Scientist: The target is RimM, a ribosome maturation factor from Anaerolineaceae. What is its site like?

Colleague: Its strands carry hydrophobic side chains edged by glutamates, with loops and the C-terminal tail alongside.

Scientist: The target sequence is: MKPRRMVPPVTPSDETGSPLTGEPVFLIVGKLRRPHGLAGEVLMEVITDFPERMRSGRELFIGETHVPIHLERTRKNPPFLLLKFRDIDTPEEVGKFRNCMVYVRADSLPKLPEGEYYQHQMIGLKVLTEEGQSLGILTEVVETGANDVYIVTGEDGKEILLPAIREVILSVNLAEKTMTVRPQIWQD

The starting two-helix minibinder is: QRRERRRMRRIARFYVKQLRKAREARDPEAIRLVRAIIQSFAAANPNFRRALAEYEDELRELR

A model of the two together, with the target as the first chain:
């Protein structure tokens, strides 16, 4: 069974790649396109795997500065969603947000069942062997239609591609930000 | 779409190399595991199957 996922945002961070202290983590859910109709609706290109979570009353964040805005209603218009924001009632008003990314706060996401993780929780984990040897940092999750492939990048820039199967992925410790693996012949 | 094809080529190259290494090491458990992974990806992913076609001769020799 494949875990449910949100596309992690590429959030601005300092030059070390660390999030700024005290700043919430924002996840991209979509990109605003053109206004629709006369009442302030706008088309959003869906990026999130969970568009059903775009419910009335939800606080969203728009653009690079993460301007907070409330979602008043959502309608399906595949492959898009039609969004109506609170107090944005004309195509001219909503048109100011054309081509802006839309975000949610990561801490507003539902808790996943044990053993399932959002991609943003996986990216950045330190990957260790059972013996404690560091293989590097998990930098990418690739979906294959079967088990995922975790790409681990070592300090030398070399990549290890681990299949996300029980024989290889032994444990994940989110508190310590580690993943313990049995690497077998995956190195080099 | 085109990004996925590139990703599948990268994954295919990696696992074909792992199969070669397992065979050179004469490790039957590693050979079995790597073949199973390749077969599972090929069953699930047309872009992976397409990428494997580039290695058809090598895969036959590594059997």
């Amino acid at each position: 069974m494949k875990p449910r996922r949100m596309v992690p945002p590429v959030t601005p961070s300092d030059e070390t790649g660390s999030p700024l202290t005290g700043e919430p983590v924002f996840l991209i859910v979509g990109k605003l396109r053109r206004p629709h109709g006369l009442a302030g609706e706008v088309l959003m290109e869906v990026i999130t795997d969970f568009p059903e979570r775009m419910r009335s009353g939800r606080e969203l964040f728009i653009g690079e500065t993460h301007v907070p805005i409330h979602l008043e209603r959502t309608r399906k218009n595949p492959p898009f969603l039609l969004l109506k924001f609170r107090d944005i009632d004309t195509p001219e008003e909503v048109g100011k947000f054309r081509n802006c990314m839309v975000y949610v706060r990561a801490d507003s996401l539902p808790k996943l069942p044990e053993g399932e993780y959002y991609q943003h929780q996986m990216i950045g984990l330190k990957v260790l062997t059972e013996e404690g040897q560091s293989l590097g940092i998990l930098t990418e999750v690739v979906e294959t239609g079967a088990n995922d492939v975790y790409i681990v990048t070592g300090e030398d820039g070399k990549e290890i591609l681990l299949p996300a199967i029980r024989e290889v992925i032994l444990s994940v410790n989110l508190a310590e930000k580690t993943m313990t693996v049995r690497p077998q012949i995956w190195q080099d | 779409q085109r990004r996925e094809r590139r990703r599948m080529r990268r994954i295919a190259r990696f696992y074909v190399k792992q199969l070669r290494k397992a065979r050179e090491a004469r490790d039957p458990e590693a050979i079995r595991l790597v073949r199973a992974i390749i077969q599972s990806f090929a069953a699930a992913n047309p872009n992976f199957r397409r990428a494997l076609a580039e290695y058809e001769d090598e895969l036959r020799e590594l059997r």

Colleague: All structures and binding effects here are computed predictions, not measurements. Residues we number above 63 are the target's, the others the binder's. Each candidate edits the best design so far, the reference, and is compared with it.

Scientist: Phe14 touches target Ile160 and Leu161, Lys17 and Lys21 pair with Asp188, and Ala30 lacks steady contact. What do p.Phe14Leu, p.Lys17Arg, p.Lys21Leu and p.Ala30Asp do?

Colleague: They bring a large predicted loss. No reliable pose emerges, so contacts cannot explain it.

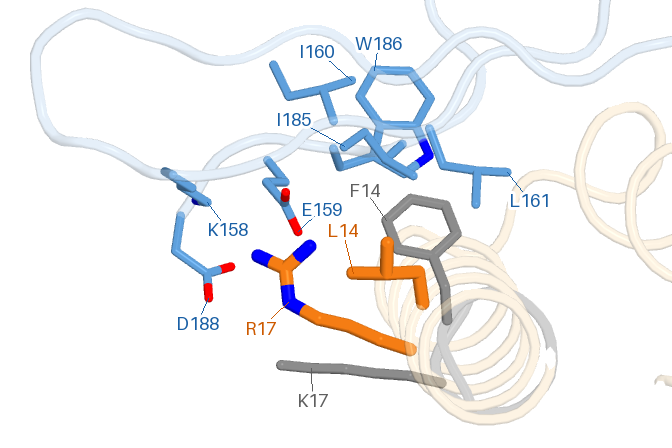
Edits p.Phe14Leu and p.Lys17Arg near Leu161 and Asp188, with old side chains gray, new ones orange and target residues blue. Each close-up shows one of several predicted models, with close polar atoms joined by dashes; the discussion ignores those that don't recur across predictions.

Scientist: And p.Arg10Tyr, p.Lys17Gly, p.Gln18Leu and p.Asn45Leu? Arg10 pairs with Glu140 and Glu159, Gln18 meets Ile185 and Trp186, and Asn45 hydrogen-bonds to Thr144's backbone.

Colleague: That is computed to be strongly unfavorable, with no dependable pose. Removing polar partners or putting glycine in a helix may contribute.

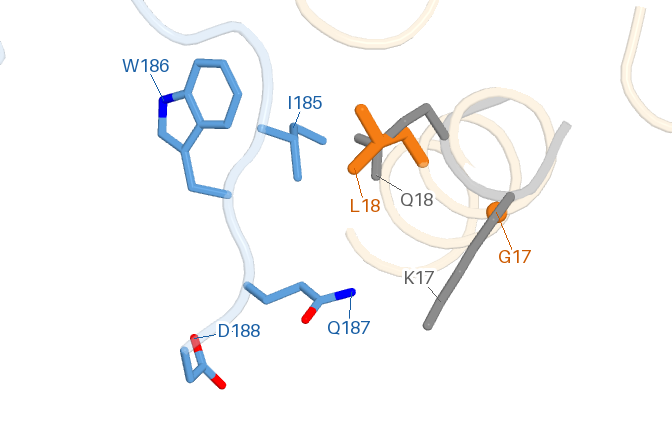
Edits p.Gln18Leu and p.Lys17Gly near target Ile185, Trp186 and Asp188.

Scientist: Met8 grazes Val142, and Tyr15 hydrogen-bonds to Leu161's backbone. What about p.Met8Leu, p.Tyr15Trp, p.Gln18Trp and p.Asn45Gln?

Colleague: A large predicted loss, with uncertain placement. Two tryptophans might crowd the interface.

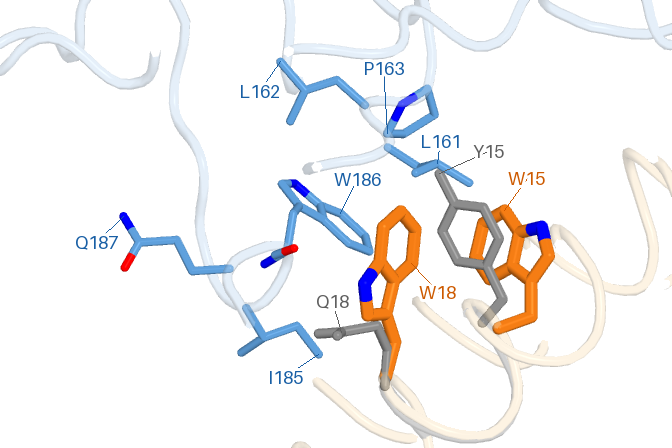
Edits p.Gln18Trp and p.Tyr15Trp, laid onto the reference pose, near target Leu161 and Trp186.

Scientist: Arg7 pairs with Glu140 and touches Val142, Leu33 meets Gln184, and Ile37 rests on Pro163. How do p.Arg7Leu, p.Lys21Leu, p.Leu33Met and p.Ile37Gln fare?

Colleague: They are computed to be very unfavorable. The pose is unresolved, though polar glutamine may suit Pro163 poorly.

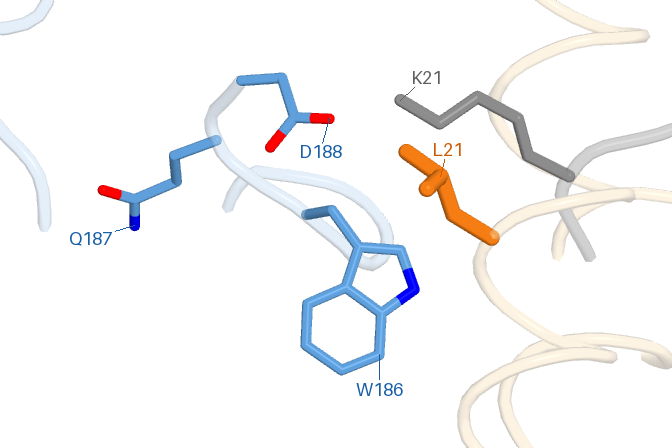
Edit p.Lys21Leu near target Gln187 and Asp188.

Scientist: What about p.Arg7Met alone, at that position beside Glu140?

Colleague: The predicted gain is large, and this becomes the reference. Met7 lies against Val142 and Ile151, while Ile37 picks up Ile165. A flexible nonpolar chain apparently serves this patch better than the salt bridge.

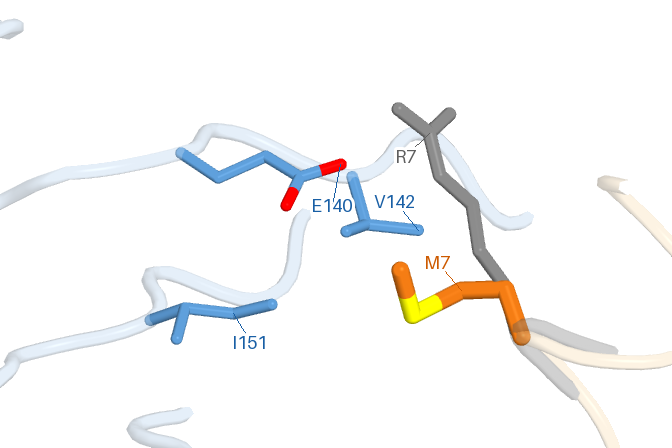
Edit p.Arg7Met near target Glu140, Val142 and Ile151.

Scientist: Tyr15 also rests on Leu161 and Pro163, while Glu24 has no steady partner. What follows from p.Met7Arg, p.Tyr15Leu, p.Lys21Arg and p.Glu24Leu?

Colleague: A large predicted loss. Arg7 trades Ile151 for Glu140, Leu15 meets Trp186 instead, and Arg21 lacks the Asp188 bridge. Undoing Met7 probably explains much of it.

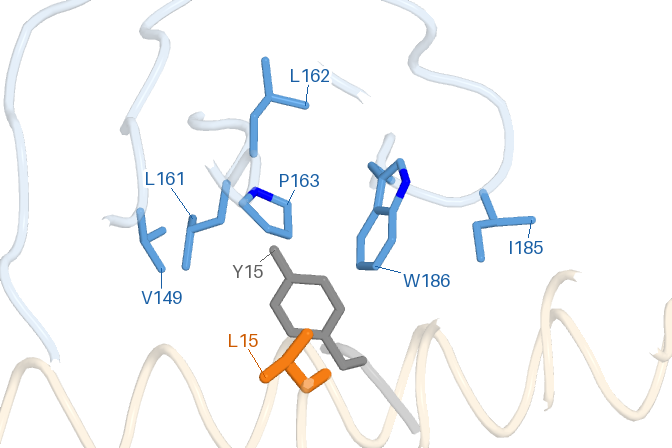
Edit p.Tyr15Leu near target Leu161, Pro163 and Trp186.

Scientist: And p.Phe14Tyr, p.Tyr15Phe, p.Lys21Leu and p.Ile37Val, changing residues that contact Leu161, Asp188 and Pro163?

Colleague: That is computed to be favorable, and all four carry forward. Tyr14 takes over the hydrogen bond to Leu161's backbone, while Phe15 still covers Leu161 and Pro163. Leu21 loses the salt bridge, and Val37 keeps only Pro163. The hydroxyl may be better placed at 14, but no edit is isolated.

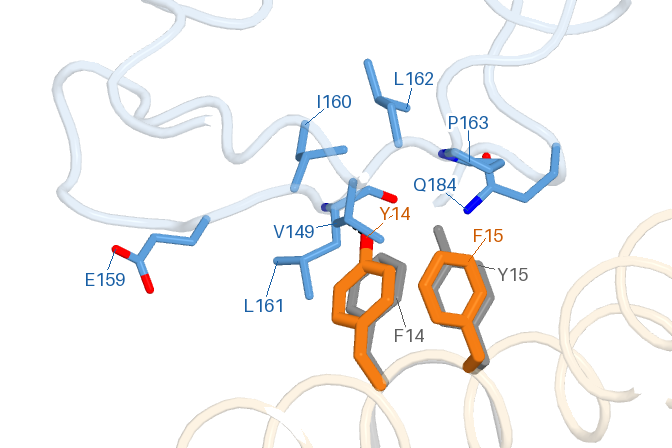
Edits p.Phe14Tyr and p.Tyr15Phe near target Ile160, Leu161 and Pro163.

Scientist: Ile11 sits among Val142, Val149 and Leu161, Leu33 reaches Ile165, and Ala44 meets Gly145 and Ala146. What of p.Ile11Leu, p.Leu21Lys, p.Leu33Asn and p.Ala44Pro?

Colleague: The predicted loss is large. The binder shifts, losing Met7's contact with Ile151 and Tyr14's hydrogen bond, and Asn33 only brushes Gln184. Proline may distort the second helix, and asparagine removes hydrophobic surface.

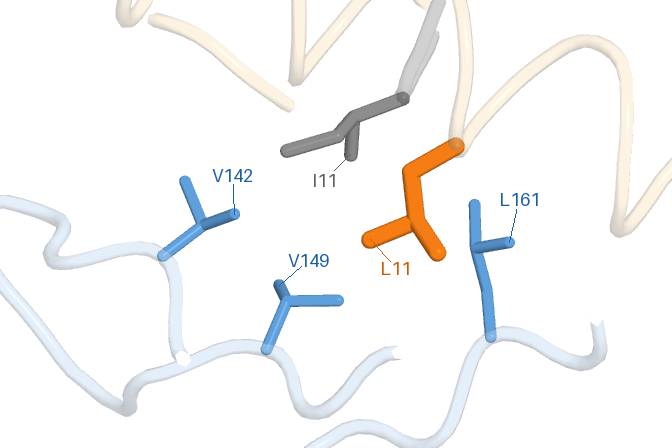
Edit p.Ile11Leu near target Val142, Val149 and Leu161.

Scientist: Phe41 touches Thr144, Ala146, Asn147 and Val149. Does p.Phe41Ile matter?

Colleague: Predicted binding is essentially unchanged, so the reference stays. Ile41 keeps only Thr144, but Phe15 reaches Val149, perhaps compensating.

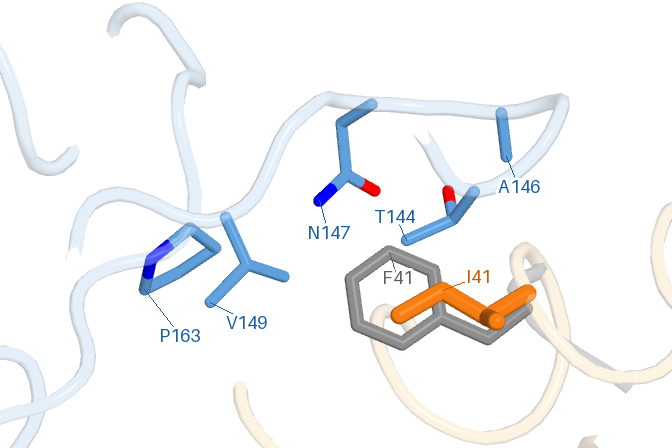
Edit p.Phe41Ile near target Thr144, Ala146 and Val149.

Scientist: Lys17 now lacks steady contact, and Leu21 skims the target's tail. What about p.Ile11Leu, p.Lys17Val, p.Leu21Glu and p.Leu33Val?

Colleague: This candidate is computed to be neutral and is not kept. Leu11 retains Val149 and Leu161, and Val33 only Glu167. Leucine at 11 seems tolerable, so it is unlikely to explain the earlier loss alone.

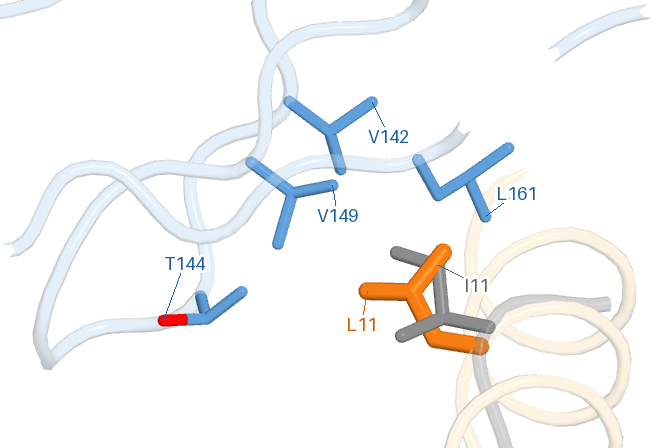
Edit p.Ile11Leu beside target Val142, Thr144, Val149 and Leu161.

Scientist: Arg10 pairs with Glu159, and Gln18 hydrogen-bonds to Gln184. How about p.Arg10Lys, p.Gln18Met, p.Ala44Glu and p.Asn45Ser?

Colleague: The prediction stays level, and the reference stands. Lys10 preserves the salt bridge and Ser45 the bond to Thr144. Met18 lies on Ile185 and Trp186, possibly offsetting Tyr14's lost hydrogen bond.

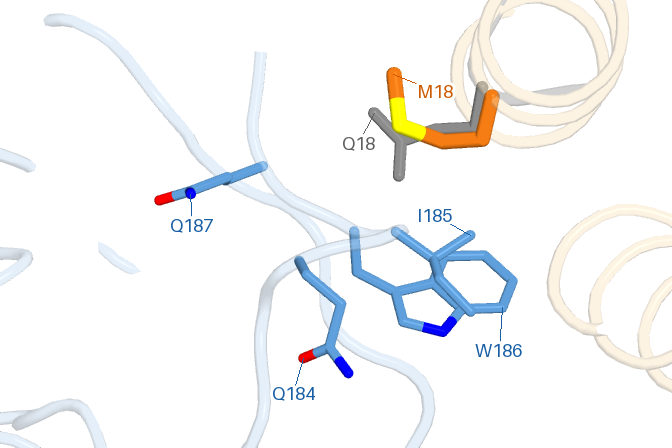
Edit p.Gln18Met near target Gln184, Ile185 and Trp186.

Scientist: Met7 and Tyr14 cover the strands, Ala30 touches Ile185, and Val37 meets Pro163. What do p.Met7Leu, p.Tyr14Gln, p.Ala30Lys and p.Val37Ile give?

Colleague: A large predicted loss. Leu7 misses Ile151, Gln14 leaves Ile160 and Leu161 for Trp186's backbone, and Ile37 moves off Pro163. Thinner hydrophobic coverage of the strands is a plausible cause.

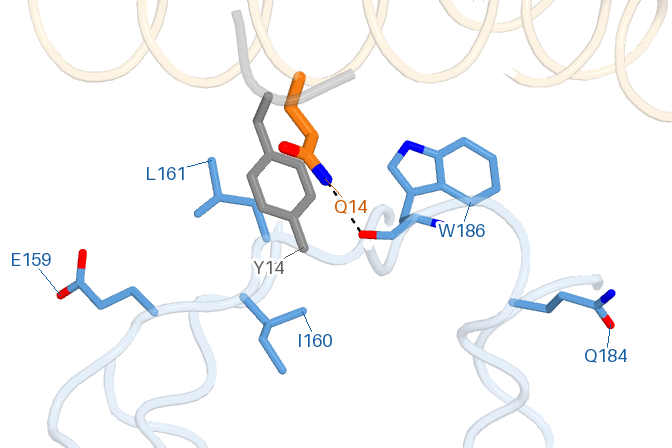
Edit p.Tyr14Gln near target Ile160, Leu161 and Trp186.

Scientist: Arg3 has no steady partner, and Ser40 grazes Ala146 and Asn147. What about p.Arg3Lys, p.Tyr14Trp, p.Leu21Thr and p.Ser40Gln?

Colleague: Little change is predicted, and none carries forward. Trp14 reproduces tyrosine's packing and backbone bond, suggesting that either aromatic hydrogen-bond donor fits.

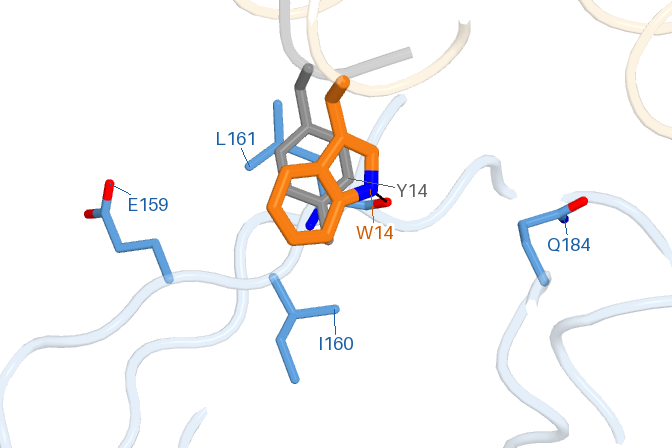
Edit p.Tyr14Trp near target Ile160 and Leu161.

Scientist: Ala30 and Val34 touch Ile185 and Gln184 respectively, while Ser40 and Phe41 face the Ala146 loop. And p.Ala30Gly, p.Val34Tyr, p.Ser40Asp and p.Phe41Ile?

Colleague: A predicted gain makes this the reference. Tyr34 hydrogen-bonds to Gln184's backbone and Gln18 to Trp186's, while Leu21 settles against Trp186. Gly30 loses contact, and Asp40 stays peripheral. Since p.Phe41Ile alone is neutral, a better grip on the tail may be responsible, though no single edit earns the credit.

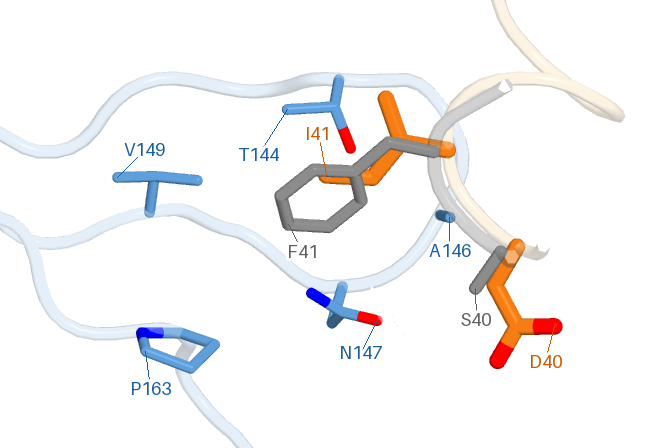
Edits p.Phe41Ile and p.Ser40Asp near target Thr144, Ala146 and Asn147.

Scientist: Ala22 and Asp27 now touch Trp186, and Ile11 remains on the strands. What of p.Ile11Gln, p.Ala22Leu, p.Asp27Leu and p.Gly30Asn?

Colleague: They are computed to be strongly unfavorable. Gln11 loses Val142, and although Asn30 bonds to Gln184, Gln18 and Tyr34 lose their bonds to the tail's backbone. Polarity at 11 and bulk at 22 could both hurt.

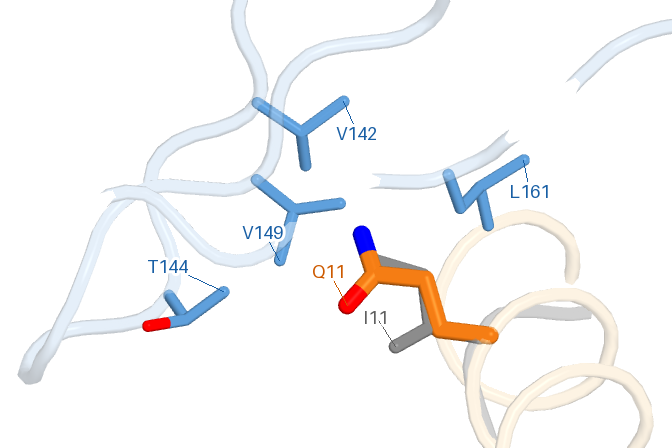
Edit p.Ile11Gln near target Val142, Val149 and Leu161.

Scientist: Phe15 covers Val149, Leu161 and Pro163, and Ala44 still meets Gly145 and Ala146. How do p.Phe15Ala, p.Gln18Met, p.Ala22Leu and p.Ala44Ser fare?

Colleague: There is a predicted loss. Ala15 has no steady contact, Met18 only brushes Ile185, Leu22 moves to Gln184, and Ser44 keeps just Gly145. Losing the ring and the packing around Trp186 probably contributes.

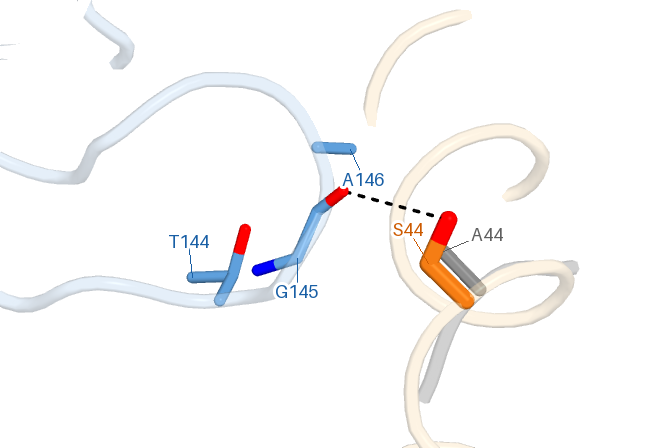
Edit p.Ala44Ser near target Gly145 and Ala146, with the reference laid onto the new pose.

Scientist: Leu21 touches Trp186 and Gln187, Val37 meets Pro163, and Asp40 skims Ala146. What about p.Leu21Ile, p.Val37Ile, p.Asp40Asn and p.Ala44Ser?

Colleague: This is computed to be unfavorable. Ile37 adds Ile165, but Ile21 shifts to Ile185, Gln18 loses its backbone bond, and Ala25 and Asp27 release Trp186. The tail again seems less well held.

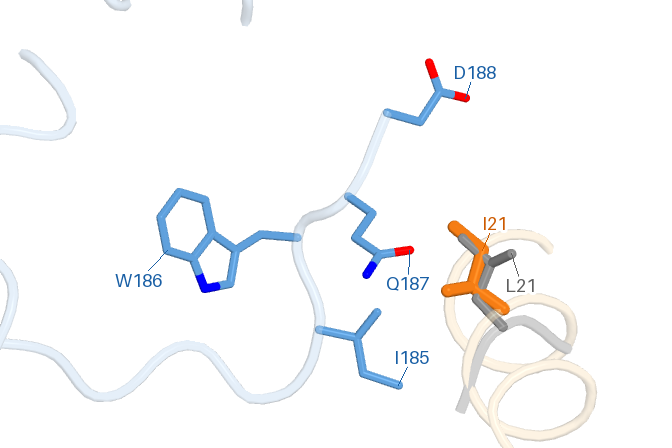
Edit p.Leu21Ile near target Ile185, Trp186 and Gln187.

Scientist: Which design comes out best?

Colleague: The one carrying p.Arg7Met, p.Phe14Tyr, p.Tyr15Phe, p.Lys21Leu, p.Ala30Gly, p.Val34Tyr, p.Ile37Val, p.Ser40Asp and p.Phe41Ile. It shows a large predicted gain over the start, with a confidently modelled interface. Its sequence is: QRRERRMMRRIARYFVKQLRLAREARDPEGIRLYRAVIQDIAAANPNFRRALAEYEDELRELR

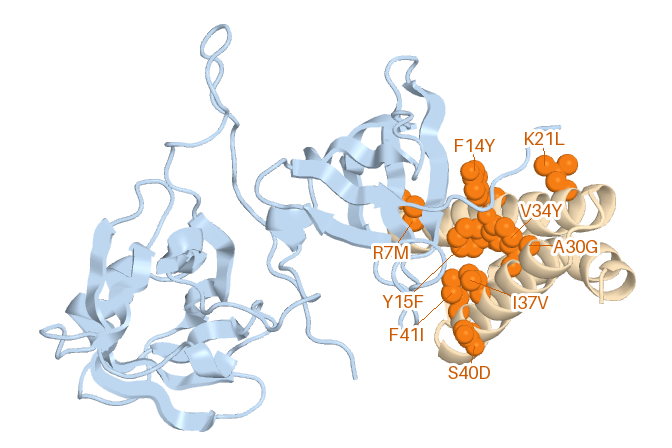
The final complex, with the target pale blue, the binder pale orange and side chains differing from the start as orange spheres.

Scientist: So what does this target want from a binder?

Colleague: The predictions favor hydrophobic coverage of its strands: methionine at binder position 7, isoleucine or leucine at 11, an aromatic hydrogen-bond donor at 14, phenylalanine at 15 and valine at 37. At the edges, they favor a positive charge at 10 for Glu159 and a small polar residue at 45 for Thr144's backbone. The tail appears best held by Gln18 and Tyr34 bonding to its backbone, with Leu21, Ala22, Ala25 and Asp27 around Trp186. Position 41 accepts phenylalanine or isoleucine.

They disfavor arginine at 7 and, less certainly because those edits come in groups, glutamine at 11, 14 or 37, loss of the ring at 15, bulk at 22 and proline at 44.